The target was a Lacal_2735 family protein from Flavobacteriaceae.

Target sequence: MNRIELIQLQLKKLSRRHKQLLERAYNYKQTDSALSDFFEFRAIKLLNKMNRLKYLSRDLHQEQPMA

Starting nanobody, numbered sequentially along the chain: QVQLVESGGGLVQPGGSLRLSCAASGFTFSSSKMTWVRQAPGKGPEWIAVIFNTGSTGRTDSTKGRFTISRDNAKNTLYLQMTSLKPEDTALYYCAKTEYTFVDFYIQYRGPGTQVTVSS

Folding the sequences together gives this model.
Amino acid sequence: MNRIELIQLQLKKLSRRHKQLLERAYNYKQTDSALSDFFEFRAIKLLNKMNRLKYLSRDLHQEQPMA
Amino acid sequence: QVQLVESGGGLVQPGGSLRLSCAASGFTFSSSKMTWVRQAPGKGPEWIAVIFNTGSTGRTDSTKGRFTISRDNAKNTLYLQMTSLKPEDTALYYCAKTEYTFVDFYIQYRGPGTQVTVSS
């Protein structure tokens, strides 16, 4: 599996975890706002990691000659 | 019309401090979650900190506790207190009003940013 394929696989895995964190934040929003904020904070951290991987993937494509 | 305008950037020496401000208008600031994001040339955007309408905060580990987010709801203003600044903190800093969906987090609105340059 090449580097770009490994990054895409990791992004899919992180995307599933991100959705789970947002669902937990939503489920607690009315009953425990501190816990809801905690899950949303964890989702933001995960999204930041995902965005940095997306930029790394773009940089790898830019190493190839332009058509 | 949502408007976000950052200020307080500039040139500072390593070890210095700056306080960034973000003036907000056109939405109910006190009920919004707000973030600071930075982008250095040639790099992707990096989330720095979040403050929720509850007053809860979170911040990125990469700044090692040197940056503190706060808000003044009476003034519709978001702040980022930056201390012990290092050359790697050089970036365009912008505030953002963010909205989470079931699918993704995304920046709904952002300001034009304020430049922070840390150089000896």
């Amino acid at each position: 599996m090449n580097r770009i394929e490994l990054i895409q696989l990791q992004l899919k895995k992180l995307s599933r975890r991100h959705k789970q964190l947002l669902e937990r934040a939503y489920n607690y929003k009315q009953t425990d706002s501190a816990l809801s904020d905690f899950f949303e904070f964890r989702a933001i951290k995960l999204l930041n990691k995902m965005n940095r991987l997306k930029y790394l993937s773009r940089d790898l494509h830019q190493e190839q000659p332009m058509a | 019309q949502v408007q976000l305008v950052e200020s307080g950037g500039g040139l500072v020496q390593p070890g210095g401090s700056l306080r960034l401000s973000c003036a907000a208008s056109g939405f109910t600031f006190s009920s919004s979650k707000m973030t600071w994001v930075r982008q250095a040339p040639g790099k992707g955007p990096e989330w720095i900190a979040v403050i929720f309408n509850t007053g809860s905060t979170g911040r990125t580990d990469s700044t090692k506790g040197r940056f503190t987010i706060s808000r003044d709801n009476a003034k519709n203003t978001l702040y980022l207190q930056m201390t012990s600044l290092k050359p790697e903190d050089t970036a365009l800093y912008y505030c953002a009003k963010t909205e989470y969906t079931f699918v993704d987090f995304y920046i709904q609105y952002r300001g034009p940013g304020t430049q922070v340059t840390v150089s000896s």

Every structure here, and every gain, loss or tie, was estimated by computation rather than measured.

The first design combined F52L/G58R/Y100R. In the binder's CDR2, Phe52 lay against target Asp37, Glu40 and Phe41, and Gly58 grazed Phe41; in CDR3, Tyr100 rested on target Leu22, Glu40 and Ile44. The computed binding call was a loss relative to the start, which remained the incumbent, the best design so far. The complex could not be modelled reliably, so no contacts explained the result.

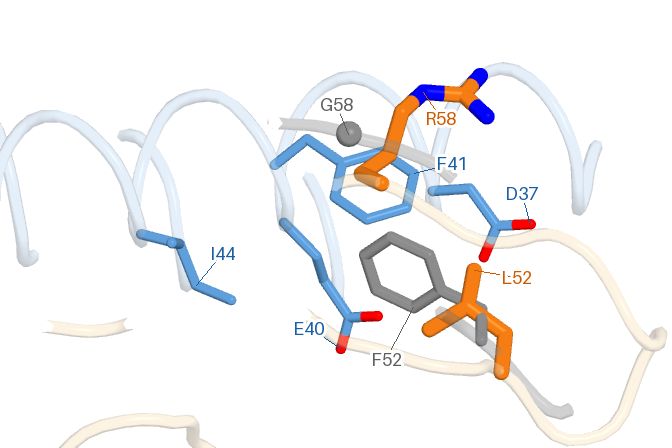
F52L and G58R, with old side chains gray, new ones orange, and target Asp37, Glu40, Phe41 and Ile44 blue. Here and below, any dashes link polar atoms that lie close in one sampled model; a bond that most other predictions lack is treated as absent in the text.

D104G removed a CDR3 aspartate that brushed target Leu47. Predicted binding went up, and this design became the incumbent. Gly104 only skimmed target His18 and Leu22, but elsewhere binder Gln39 gained a hydrogen bond to target Tyr55, while binder Pro45 and Phe105 settled against target Asn51 and Ile44, respectively. Shedding the aspartate may have let the loop seat differently.

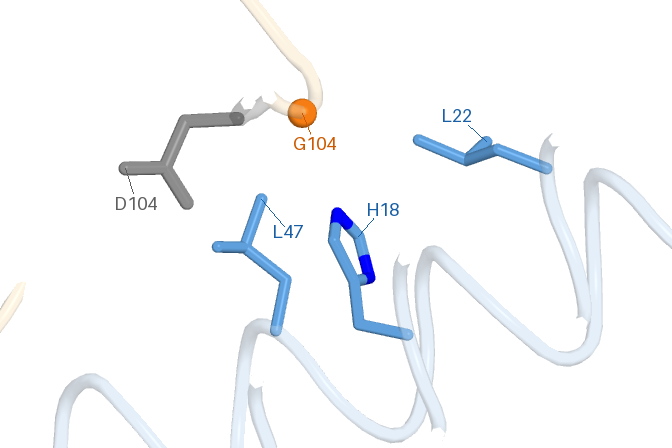
D104G beside target His18, Leu22 and Leu47.

F52D put a carboxylate in place of the ring covering target Asp37, Glu40 and Phe41. Against the target, this variant was predicted to perform far worse than the incumbent. Asp52 found no lasting partner, binder Thr54 lost its hydrogen bond to target Asp37, and framework Trp47 lost its packing against target Ile44 and Asn48. Repulsion from the acidic patch probably compounded the loss of the ring.

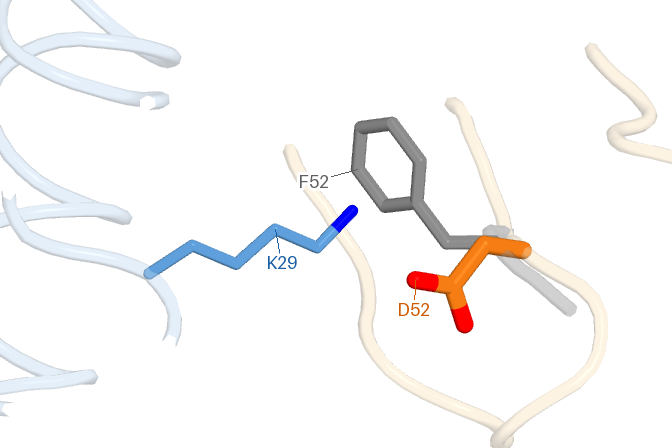
F52D with target Lys29, the old binder superposed on the new pose.

F52L offered the same target residues a leucine instead of the phenylalanine. Introducing it brought a decline in modelled binding. Leu52 still reached Asp37, Glu40 and Phe41 on the target, so the partners alone did not account for the drop. A flat ring may cover this helical surface better than a branched chain.

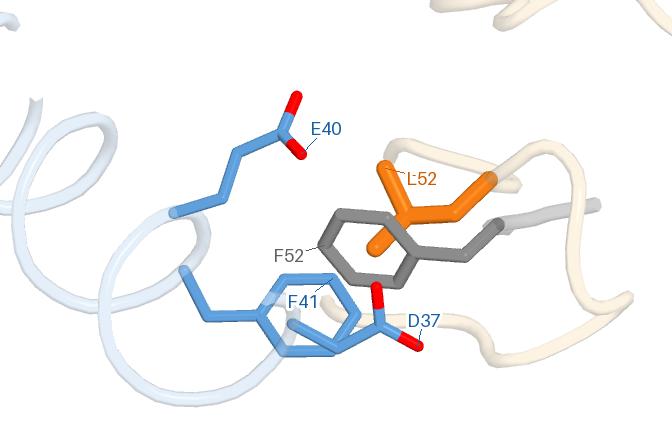
F52L against target Asp37, Glu40 and Phe41.

F52W enlarged the ring over that patch. The binder with tryptophan was a predicted hit comparable to the incumbent, and Phe52 stayed. Trp52 hydrogen-bonded to target Asp37 and Glu40 and lay against Asp37 and Phe41. However, binder Thr54 and Ser56 lost their bonds to Asp37, and binder Val50 left target Ile44, perhaps cancelling the benefit.

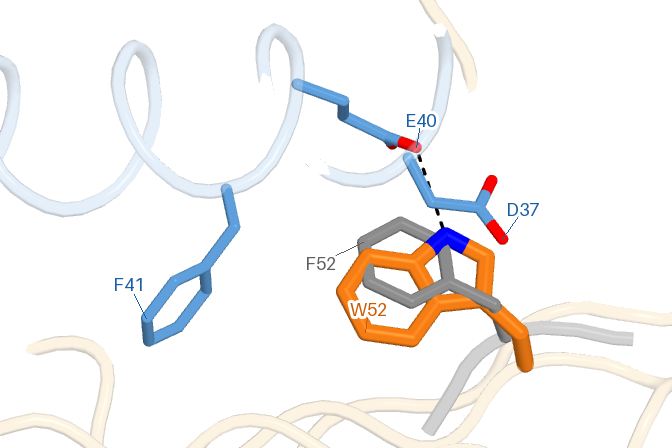
F52W against target Asp37, Glu40 and Phe41.

V50Y/F52M/Y100K changed Phe52 together with Val50, which touched target Phe41 and Ile44, and Tyr100, which now contacted target Leu22, Tyr26 and Glu40 and bonded to the Tyr26 backbone. Once these were introduced, the nanobody became a weaker binder in the prediction. Tyr50 kept the valine's partners and Lys100 formed a salt bridge with target Glu40, but Lys100 missed Tyr26 and Met52 held only target Asp37. Lost aromatic packing plausibly outweighed the new charge pair, though no single replacement could be blamed.

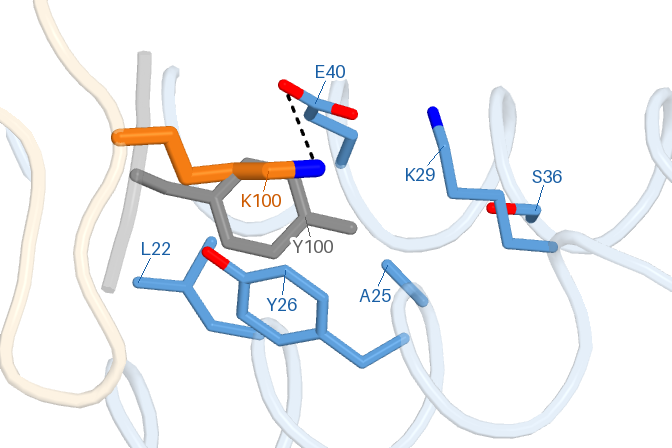
Y100K among target Leu22, Ala25, Tyr26, Lys29, Ser36 and Glu40.

F102M replaced a CDR3 ring that only glanced off target Lys19. The computed call was no change, and the incumbent stood. Met102 leaned on target Glu23 and Tyr26, suggesting that extra packing there was worth little.

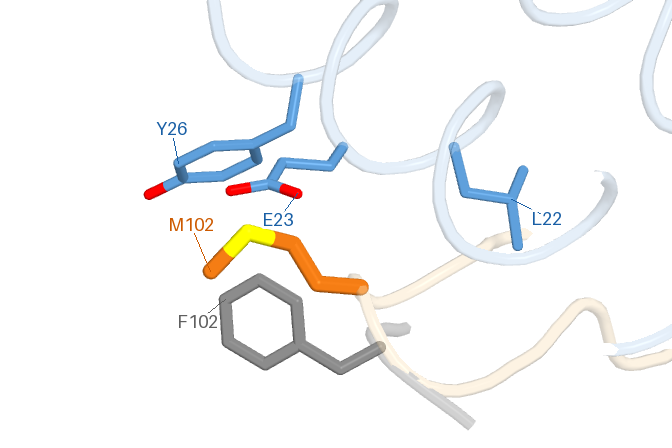
F102M near target Leu22, Glu23 and Tyr26.

F52S/T54I/Y100H altered the rings over target Asp37 and Tyr26, along with the threonine that hydrogen-bonded to Asp37. Modelled binding went down. Ser52 made no persistent contact, Ile54 just reached target Ser33, and His100 bonded to target Glu40 and kept Leu22 but gave up Tyr26. Binder Trp47 and Phe105 also lost packing with target Asn48 and Leu47, respectively. Again, a new polar contact seemed not to repay the combined losses.

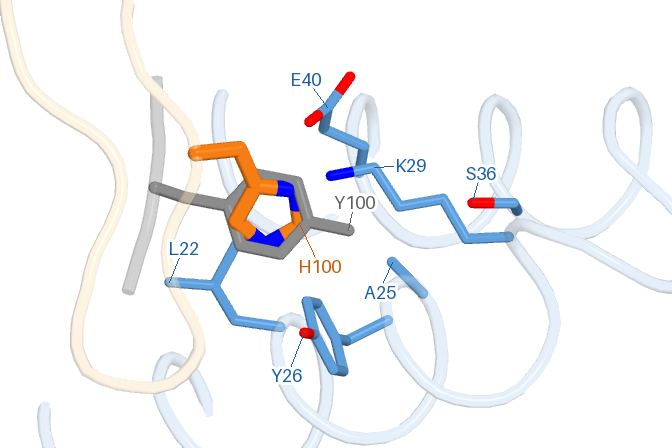
Y100H among target Leu22, Ala25, Tyr26, Lys29, Ser36 and Glu40.

V103I/G104L/F105P rewrote a stretch of CDR3. Val103 had grazed target Lys19, and Gly104 target His18 and Leu22, whereas Phe105 nestled among target Leu22, Glu40, Ile44 and Leu47. This variant performed worse than the incumbent in the calculation. None of the new residues engaged the target consistently. Trading a well-packed ring for a backbone-constraining proline was a likely cause, but it was not tested alone.

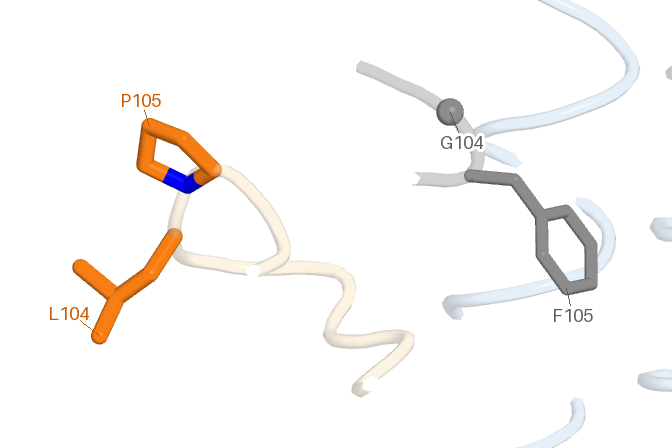
F105P and G104L, the old binder superposed on the new pose.

V103Y put a large ring where valine lightly met target Lys19. Introducing it gave no shift in predicted binding, and it was not kept. Tyr103 made the same marginal contact, so the added bulk apparently found nothing to fill.

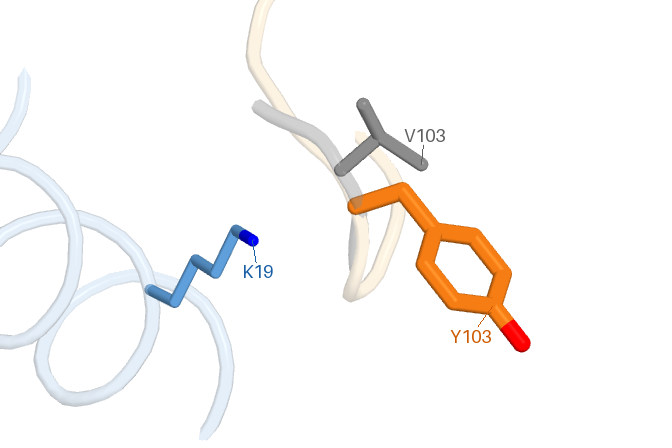
V103Y beside target Lys19.

F105Y added a hydroxyl to the ring lying among target Leu22, Glu40, Ile44 and Leu47. The binder with tyrosine was a stronger predicted hit and became the incumbent, carrying D104G with it. Tyr105 preserved that packing and added a hydrogen bond to target Glu40. Tyrosine probably suited a hydrophobic patch with a carboxylate at its rim.

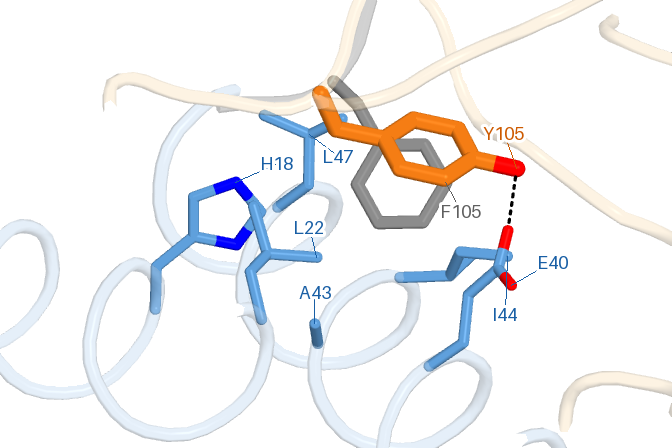
F105Y among target His18, Leu22, Glu40, Ala43, Ile44 and Leu47.

Y100N shortened the side chain that spanned target Leu22, Tyr26 and Glu40 and bonded to the Tyr26 backbone. Once it was in place, the nanobody was expected to bind more weakly. Asn100 bonded to the backbone of target Leu22 and still touched Glu40, but no longer reached Tyr26. Binder Tyr105 also lost its bond to target Glu40 and its contact with Leu47, so the ring at 100 may have both covered the target and steadied the loop.

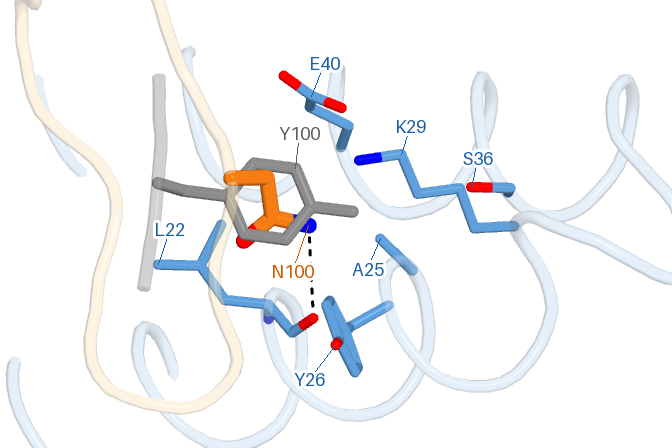
Y100N among target Leu22, Ala25, Tyr26, Lys29, Ser36 and Glu40.

F102R/V103E/G104E placed charges where Phe102 and Val103 had skimmed target Lys19, and Gly104 target His18 and Leu22. The computed call was a gain, making this the incumbent. Arg102 lay along target Tyr26 and hydrogen-bonded to Asn27, Glu103 formed a salt bridge with target Lys19, and Glu104 brushed target Leu22. Binder Tyr100 moved its bond from the backbone of target Tyr26 to that of Ala25 and picked up Lys29, while binder Thr54 and Ser56 released target Asp37. Giving a loosely engaged loop polar partners may have helped, but the credit belonged to the group.

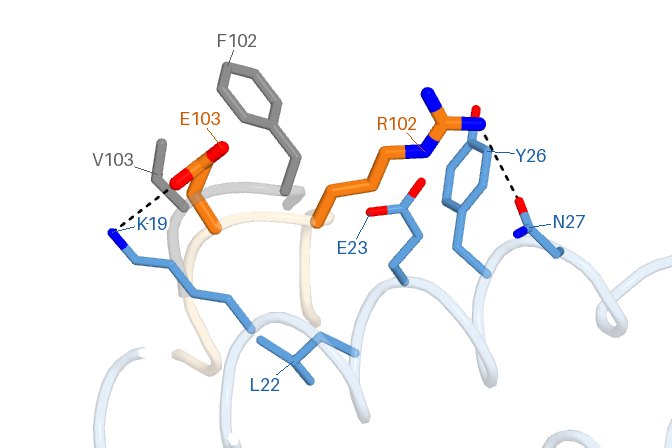
F102R and V103E with target Lys19, Leu22, Glu23, Tyr26 and Asn27.

Y105L removed the ring against target Leu22, Ile44 and Leu47, and with it the hydroxyl bonded to Glu40. Predicted binding stayed put, and tyrosine was retained. Leu105 fitted against target His18, Leu22, Ala43, Ile44 and Leu47, and binder Thr54 regained its bond to target Asp37. These contacts may have compensated for letting go of Glu40.

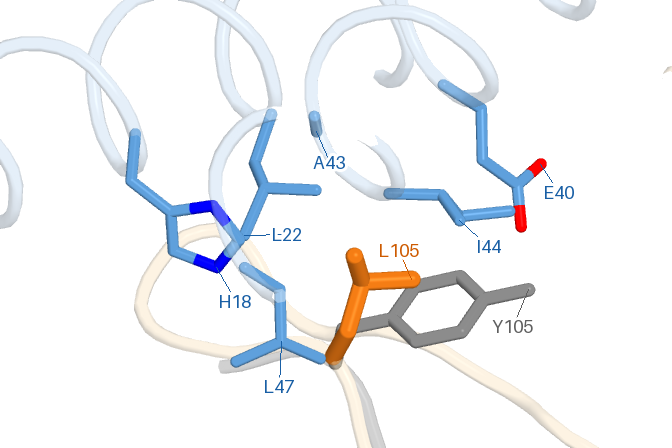
Y105L among target His18, Leu22, Glu40, Ala43, Ile44 and Leu47.

R102I exchanged the arginine that contacted target Tyr26 and Asn27 for a branched hydrophobe. The modelled variant performed on par with the incumbent and was set aside. Ile102 rested on target Glu23 and Tyr26, and binder Thr54 bonded to target Asp37, but binder Tyr100 left target Lys29 and binder Tyr105 lost its bond to target Glu40. The arginine itself thus appeared dispensable.

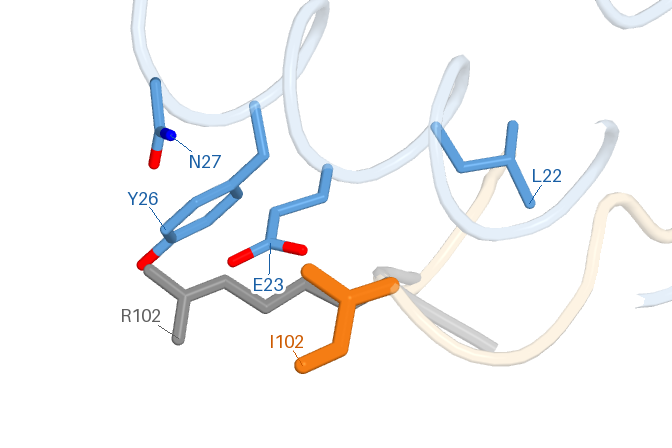
R102I near target Leu22, Glu23, Tyr26 and Asn27.

K33G/F52Y/T101D changed the CDR1 lysine salt-bridged to target Glu40, the phenylalanine now on target Asp37 and Glu40, and a CDR3 threonine grazing target Leu22. Introducing them produced a steep decline in predicted binding. No trustworthy pose emerged, so any explanation was conjecture, but removing a positive charge and adding a negative one near an acidic surface could have been costly.

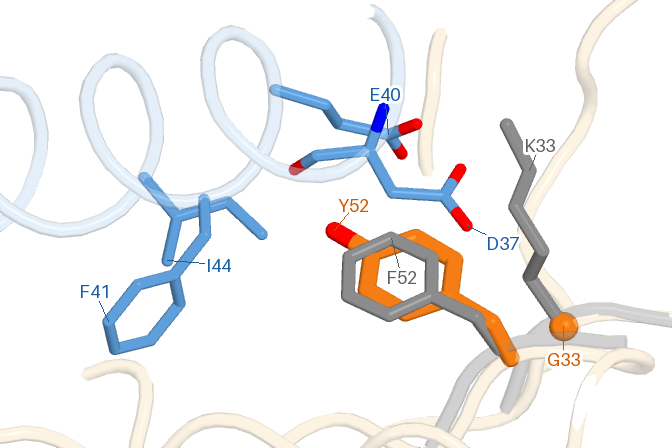
F52Y and K33G superposed on the earlier pose, with target Asp37, Glu40, Phe41 and Ile44.

E103S took away the glutamate paired with target Lys19. The binder with serine was computed to be a comparable hit, leaving the incumbent in place. Ser103 still sat against that lysine, implying that the salt bridge was not essential to the earlier gain.

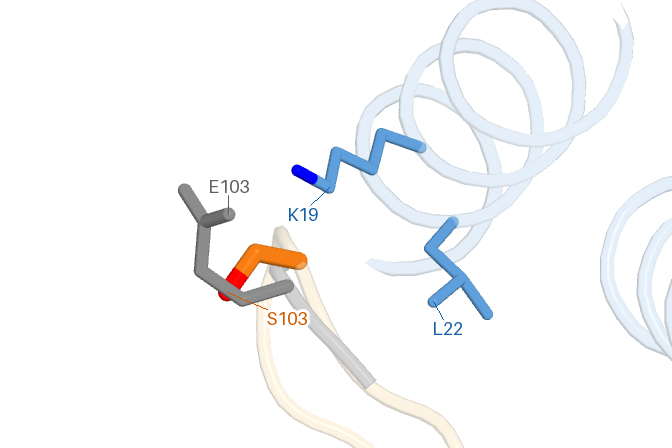
E103S beside target Lys19 and Leu22.

F52Y, now alone, added a hydroxyl to the ring on target Asp37 and Glu40. With it, the nanobody was predicted to bind neither more tightly nor more weakly, and phenylalanine stayed. Tyr52 lay on target Asp37 and bonded to its backbone, while binder Val50 left target Ile44 and binder Tyr105 lost its bond to target Glu40. This tolerance pointed to K33G, T101D or the combination as the source of the earlier steep loss.

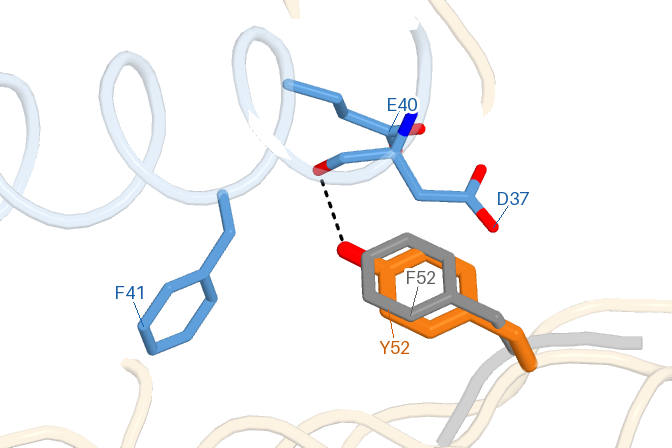
F52Y against target Asp37, Glu40 and Phe41.

T54H replaced a CDR2 threonine that by now only skirted target Ser33 and Asp37. The computed call was no change, and the replacement was not adopted. His54 hardly reached target Ser33, consistent with a peripheral position, and binder Tyr105 lost its bond to target Glu40 at no evident cost.

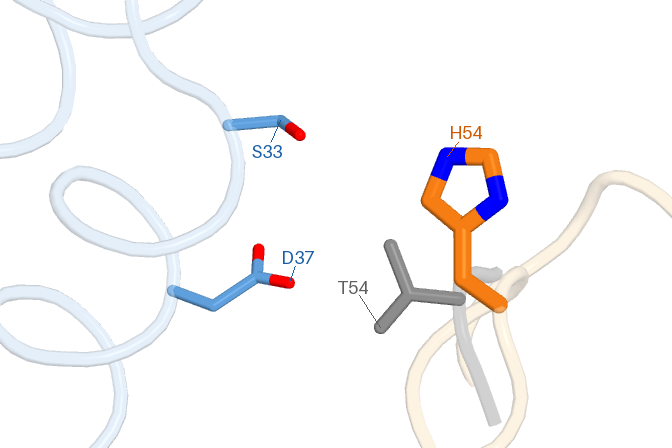
T54H near target Ser33 and Asp37.

The best design overall carried F102R/V103E/D104E/F105Y relative to the start, position 104 having passed through glycine. It was predicted to bind far better than the starting nanobody, with a confidently modelled interface.

Its sequence: QVQLVESGGGLVQPGGSLRLSCAASGFTFSSSKMTWVRQAPGKGPEWIAVIFNTGSTGRTDSTKGRFTISRDNAKNTLYLQMTSLKPEDTALYYCAKTEYTREEYYIQYRGPGTQVTVSS

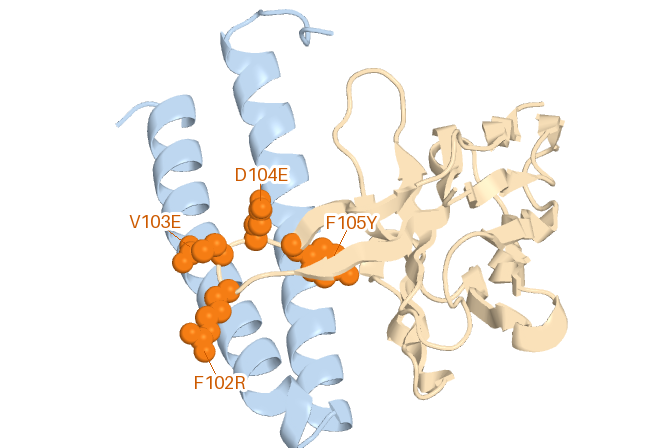
The final complex, target pale blue and binder pale orange, with side chains that differ from the start as orange spheres.

The predictions favored a binder that surrounded target Glu40 and covered the hydrophobic helical surface beside it. Binder position 52 called for an aromatic ring over target Asp37: phenylalanine, tryptophan and tyrosine served about equally, leucine less well and aspartate far less well. Position 100 did best as tyrosine, stretching from target Leu22 and Tyr26 to Glu40. Position 105 suited a hydrophobic side chain against target Leu22, Ile44 and Leu47, with tyrosine ahead of phenylalanine and leucine matching tyrosine. Binder Lys33 paired with Glu40, and binder Trp47 and Val50 covered target Ile44, though none of these was varied alone.

Binder positions 102 to 104 were more forgiving: arginine, glutamate and glutamate helped together, yet the charge at either 102 or 103 could go. The models argued against an acid at 52, against trading the rings at 52 and 100 for small polar groups and, less certainly, against proline at 105 or removing Lys33.